Mutations in a nanobody directed at an Enterococcus italicus KOW domain-containing protein

The binder covers a patch of strands, loop and helix on the KOW domain-containing protein of Enterococcus italicus, where hydrophobic side chains lie among charged and polar ones. All structures and binding outcomes here are computed predictions, not measurements.

Target sequence: MVKDIQEIQIGERYEVKPKGFHRAIRGKVQKVTADKIYFEVEHCELVDKPIASETPLVEAEIFDIKKSLTEHYFFS

Starting nanobody (VHH): EVQLAESGGGLVEPGGSLRLSCAASGRNFRVLHWGWGRQAPGKQRELVATIFDDGSTLYVDSVKGRFTISRDNAKNTVYLQMNSLKPEDTAVYYCNAKIRYSGGGTGYSWGQGTQVTVSS

Backbone model:
Amino acid sequence: MVKDIQEIQIGERYEVKPKGFHRAIRGKVQKVTADKIYFEVEHCELVDKPIASETPLVEAEIFDIKKSLTEHYFFS
Amino acid sequence: EVQLAESGGGLVEPGGSLRLSCAASGRNFRVLHWGWGRQAPGKQRELVATIFDDGSTLYVDSVKGRFTISRDNAKNTVYLQMNSLKPEDTAVYYCNAKIRYSGGGTGYSWGQGTQVTVSS
């Protein structure tokens, strides 16, 4: 489980439930600030496709992250 | 309401350059970050470039080294300098902006799009 926003790196992939979305999405980290993470949506449920298509970068907080996806272990 | 207006599209030969502009107008707002997307015929709209309020930038891999996004906060304007254009860059280019309203709240605005055609 990710516990700290400082552990989040650009290019990592996460399952996240952002505010305004019905379901969790899969996103790729594009930017991290002191308190926000910006994701490009790579996959979302059908119910969320309209909002995802109009939202180039989805904003989330660390507590919106549900789980890490596997690829970040290879970016050291 | 914030409205975005693109300009600068057109027809250009391969290897050529274009500069797109997009200005935001309205009352009592601030632009947090700007971006450009593009949609080619028969394809989904894709992210092209983003510029954040701290000046950092993102580009899709296919345009890195050829396109440069910049912003002028005093004019509420974003630019996309497109160099070494290729036929595969042909698309409608849309600007977008994440807007902070003075009364609170945020949202995205999109422009109507400007056509860029790269053809010999």

Numbering is sequential along each chain and follows no antibody scheme. Initially, the binder's CDR2 meets target Q30, K31 and L57, its CDR3 meets target T55, P56, L57 and E59, and framework R45 and W110 hydrogen-bond to the backbone of target S53 and E54, respectively. Each variant is made from, and compared with, the best design so far, called the parent sequence.

1. Once D54K is made, the predicted interaction with the target is severely undermined. In the parent sequence, D54 of CDR2 forms a salt bridge with target K31. The variant cannot be placed reliably, probably because lysine replaces that attraction with repulsion. D54 is retained.

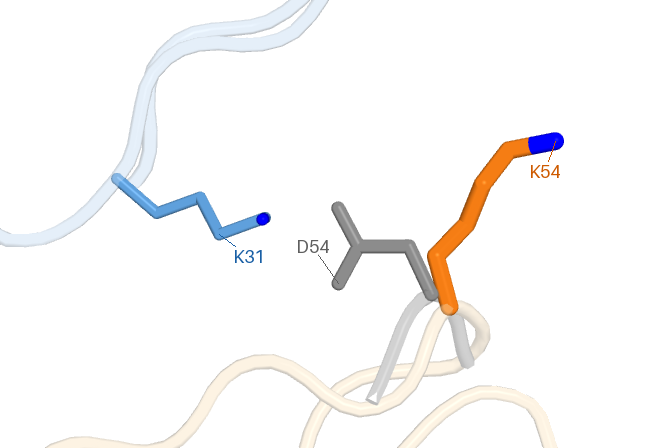
D54K beside target K31, overlaid on the earlier design's pose, with the old side chain gray, the new one orange and target residues blue. Dashes in these pictures mark polar contacts in a single prediction; a bond that most other predictions lack is treated as absent in the text.

2. What H33F+K98L produces is tighter predicted binding. In CDR1, H33 only grazes target Y38 and L57, whereas F33 rests against Y38. In CDR3, K98 gives up a salt bridge with target E59, and L98 also settles against Y38. Hydrophobic cover of the tyrosine ring plausibly outweighs the lost charge pair, although neither mutation can be credited alone. Both enter the parent sequence.

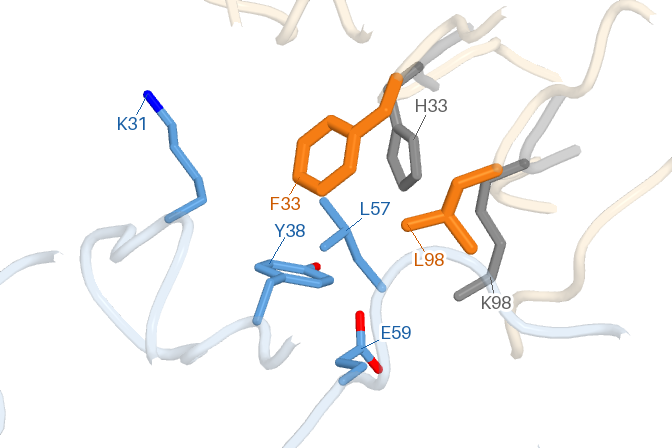
H33F+K98L with target K31, Y38, L57 and E59.

3. Following T106K+Y108L, the binder is expected to hold the target far less tightly. In CDR3, T106 has only marginal contact with target E59, but Y108 lies against target T55 and P56 and hydrogen-bonds to the backbone of L57. No dependable binding mode emerges. Losing the broad ring and its hydroxyl is a likely cause, though the added lysine may contribute. Neither mutation is kept.

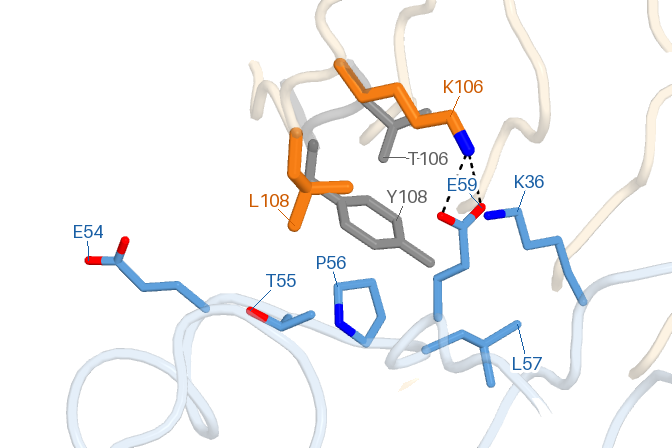
T106K+Y108L with target K36, E54, T55, P56, L57 and E59.

4. F33N+L98K is evaluated next, and the result is predicted to be a much looser binder than the parent sequence. Both hydrophobic partners of target Y38 become polar, and the model finds no convincing complex. Lysine at 98 is compatible with binding in the starting model, so the fault may lie with N33 or with the combination. F33 and L98 stay.

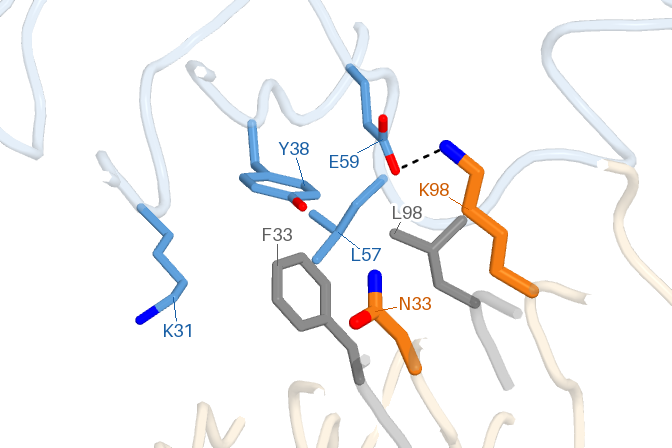
F33N+L98K with target K31, Y38, L57 and E59.

5. After L32I+L98I, the binder shows a large loss in computed affinity. L32 of CDR1 has no consistent target contact, while L98 leans on target Y38, and the variant's placement is uncertain. Isoleucine preserves hydrophobicity but branches nearer the backbone, which may disturb either loop or the fit against Y38. The pair is discarded.

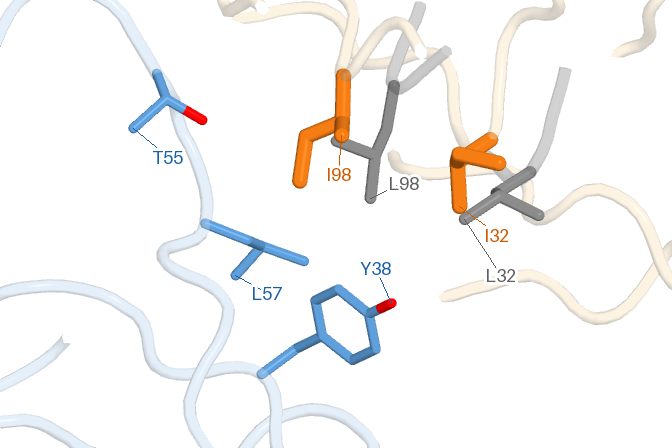
L32I+L98I with target Y38, T55 and L57.

6. Once D54W+N96W is made, the modelled interaction is greatly weakened. The mutations remove the charge that pairs with target K31 and enlarge N96, a CDR3 residue lying against target P56. No trustworthy arrangement results, and either the missing salt bridge or crowding by tryptophan could be responsible. The parent sequence is unchanged.

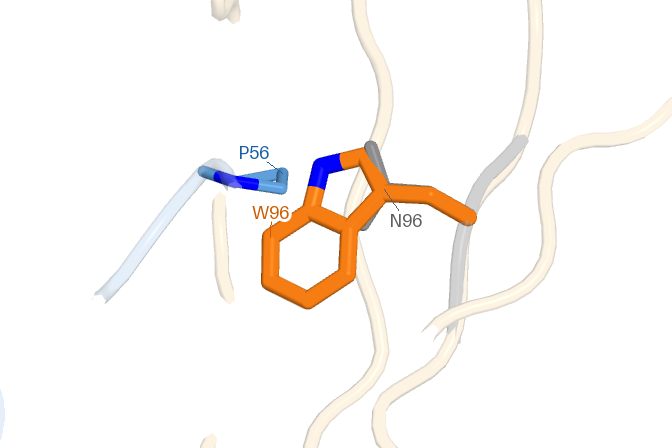
N96W near target P56, overlaid on the earlier design's pose.

7. What L32P yields is stronger predicted binding. Where leucine makes no lasting contact, proline brushes target Y38 and E59. Elsewhere, binder F52 gains contact with Y38 and L98 with E59, while binder R100 approaches the like-charged target K36. Since proline's own contacts are slight, it may act by restraining CDR1 and seating neighbouring side chains. L32P is carried forward.

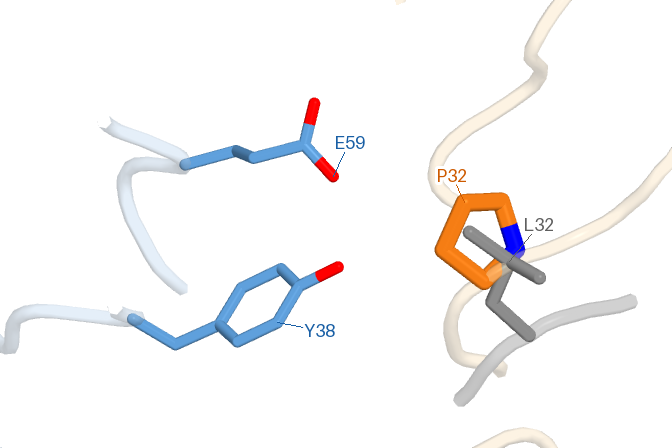
L32P with target Y38 and E59.

8. Following P32G+F52Y, the binder is predicted to bind much more weakly. In the parent sequence, P32 skims target Y38 and E59, and F52 of CDR2 nestles among target K31, Y38 and L57. The variant has no well-defined position on the target. Glycine may loosen CDR1, or the added hydroxyl may fit poorly in a largely nonpolar contact. Both mutations are dropped.

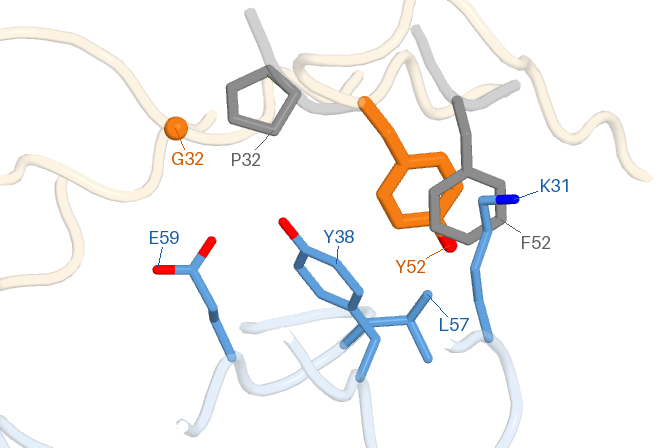
P32G+F52Y with target K31, Y38, L57 and E59.

9. With L58N+G107Q under evaluation, the model predicts a tighter binder than the parent sequence. L58 of CDR2 scarcely reaches target Q30 and L57, whereas N58 sits against Q30. Binder T50 gains a hydrogen bond to Q30 and contact with L57. Binder N96 and Y108 leave target P56, and Y108 loses its backbone hydrogen bond to L57 but meets target V58.

A small amide plausibly suits the polar Q30. Position 107 of CDR3 makes no steady contact before or after, but an indirect effect cannot be excluded. Both mutations join the parent sequence.

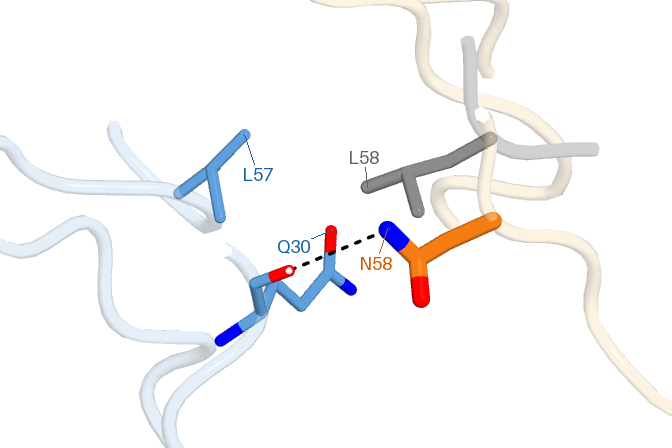
L58N with target Q30 and L57.

10. After D54E+Y108E, predicted affinity falls far below that of the parent sequence, and no credible complex forms. The first mutation keeps the charge facing target K31 but lengthens its reach. The second removes a tyrosine that now contacts target T55 and V58 and hydrogen-bonds to the backbone of E59. A carboxylate near that acidic residue seems the harsher change, though the two are not separated. Neither is adopted.

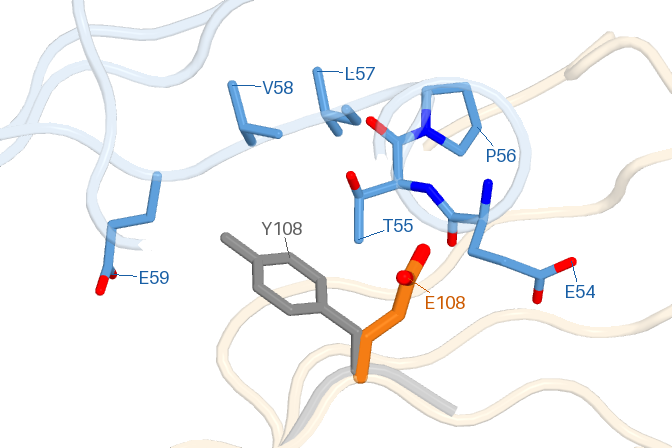
Y108E beside target residues E54 to E59, overlaid on the earlier design's pose.

11. Once S56Q+L98N is made, the computed interaction is strongly impaired. Q56 in CDR2 keeps serine's hydrogen bond to target K31 and adds one to the backbone of Q30, but N98 loses leucine's contact with target E59. Binder L47 gains contact with target E40 and L57, and binder N96 with P56. Meanwhile, binder R45 loses a salt bridge with target E54, Y108 leaves target V58, and R100 withdraws from target K36. The extra contacts apparently do not offset this rearrangement, and the variant is set aside.

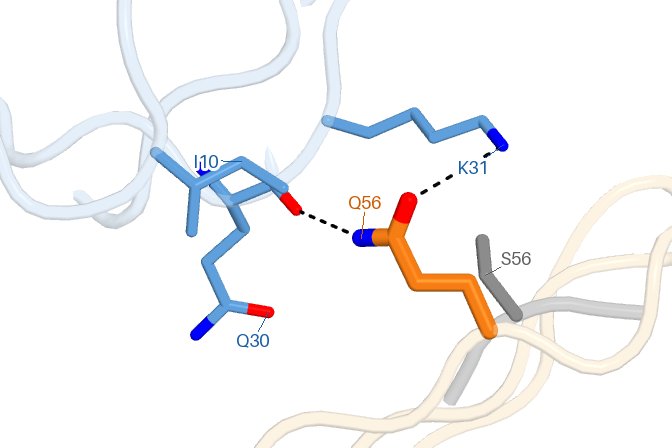
S56Q with target I10, Q30 and K31.

12. What S56D+N58S produces is much weaker predicted binding. D56 replaces a hydrogen bond to target K31 with a salt bridge and close contact, but S58 no longer reaches target Q30. Binder T50 loses Q30 and L57, and R45 its bridge to target E54, although binder N96 gains target P56 and W110 gains side contact with E54. The new charge pair seems insufficient compensation. S56 and N58 remain.

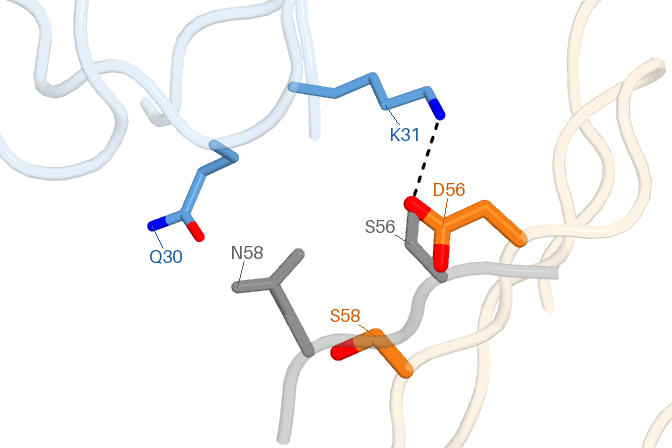
S56D+N58S with target Q30 and K31.

13. Following S56D+R100I, the binder is expected to bind far less tightly, and its docking is unresolved. S56 hydrogen-bonds to target K31 in the parent sequence, while R100 of CDR3 forms a salt bridge with target E59 despite lying near K36. Isoleucine removes the possible repulsion but also the bridge, which may matter more. D56, present in variant 12 too, could equally be responsible. Neither is retained.

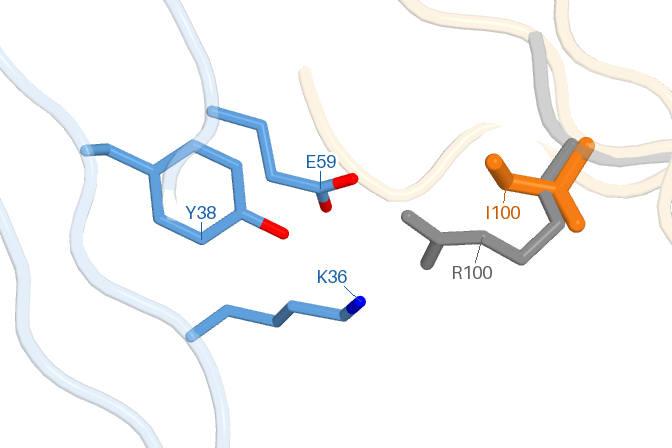
R100I near target K36, Y38 and E59, overlaid on the earlier design's pose.

14. The variant carrying T50P+D54F is predicted to be a far looser binder than the parent sequence. T50 of CDR2 hydrogen-bonds to target Q30 and touches L57, and D54 pairs with target K31. Neither replacement can supply those polar interactions, and proline may distort the backbone, which could explain why no reliable complex is found. The pair is rejected.

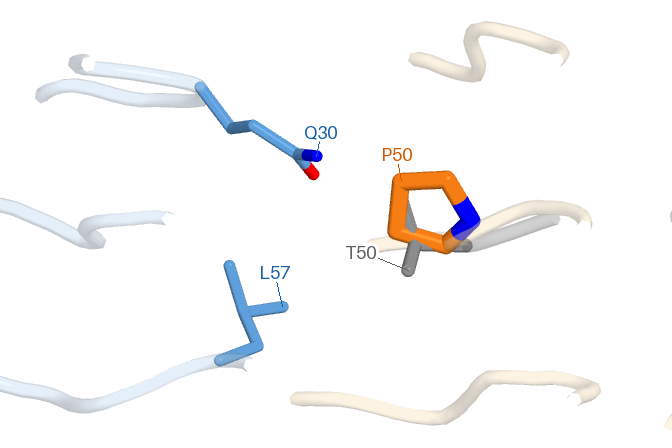
T50P near target Q30 and L57, overlaid on the earlier design's pose.

15. After N58K, the binder shows a steep drop in predicted affinity. Asparagine fits against target Q30, whereas the lysine variant finds no settled binding position. A long, positive side chain may be unwelcome beside a stretch that already carries target K28 and K31. N58 is kept.

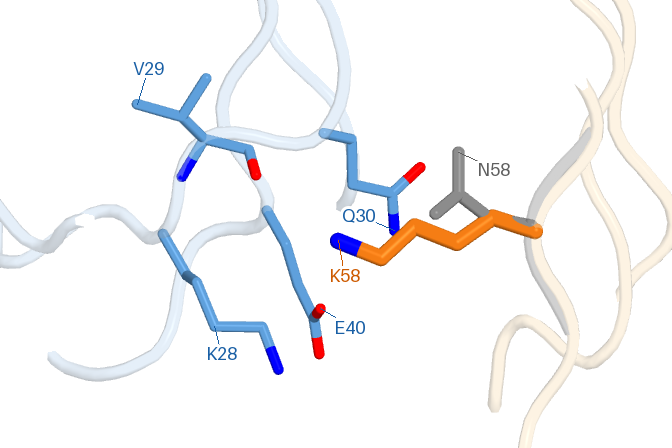
N58K with target K28, V29, Q30 and E40.

16. Once T57I+N58S is made, the predicted interaction is sharply diminished. Binder position 57, in CDR2, has no consistent contact as either residue, and S58 again loses target Q30. The other changes repeat those of variant 12, including the separation of binder T50 from target Q30 and L57 and of R45 from target E54. This points to the shared N58S, with serine perhaps too short, although it is never tested alone. The parent sequence stands.

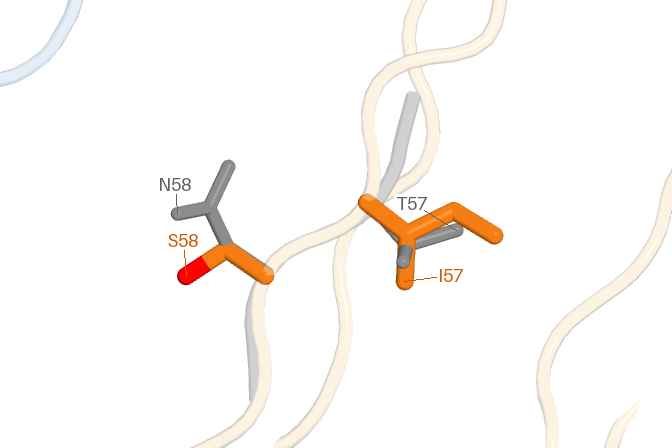
T57I+N58S, with the old binder overlaid on the new pose and no target residue close enough to be drawn.

The best design is variant 9, which differs from the start by L32P+H33F+L58N+K98L+G107Q. Its interface is confidently modelled, and its predicted binding is far stronger than that of the starting nanobody.

Final sequence: EVQLAESGGGLVEPGGSLRLSCAASGRNFRVPFWGWGRQAPGKQRELVATIFDDGSTNYVDSVKGRFTISRDNAKNTVYLQMNSLKPEDTAVYYCNALIRYSGGGTQYSWGQGTQVTVSS

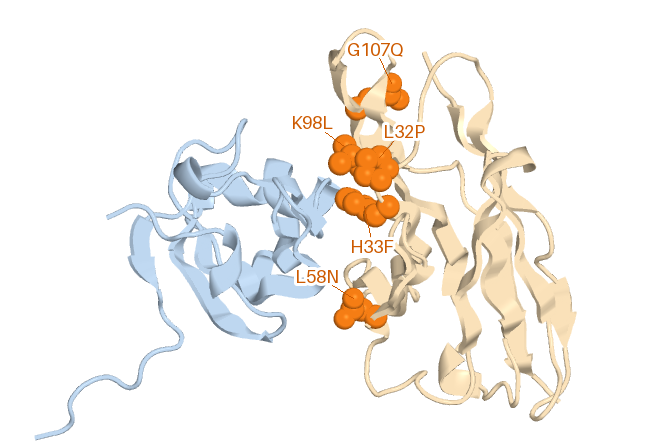
The final complex, with the target pale blue, the binder pale orange and side chains that differ from the start as orange spheres.

The predictions favor a hydrophobic centre with a polar rim. Target Y38 and L57 are covered by binder F33 and F52, with a rigid P32 against Y38 and L98 alongside target E59. Target K31 takes an aspartate at binder position 54 and a hydrogen bond from S56, while target Q30 suits the hydroxyl of T50 and an amide at 58. Binder R100 and R45 supply positive partners for target E59 and E54. Along target residues 54 to 59, aromatic Y108 and W110 combine nonpolar contact with hydrogen bonds to the backbone, and framework L47 meets target P56.

The predictions most directly disfavor lysine at binder positions 54 and 58. With less certainty, because the mutations come in pairs, they also disfavor serine at 58, polar replacements for F33 and L98, and removal of Y108 or R100, even where a variant adds a hydrogen bond or salt bridge elsewhere.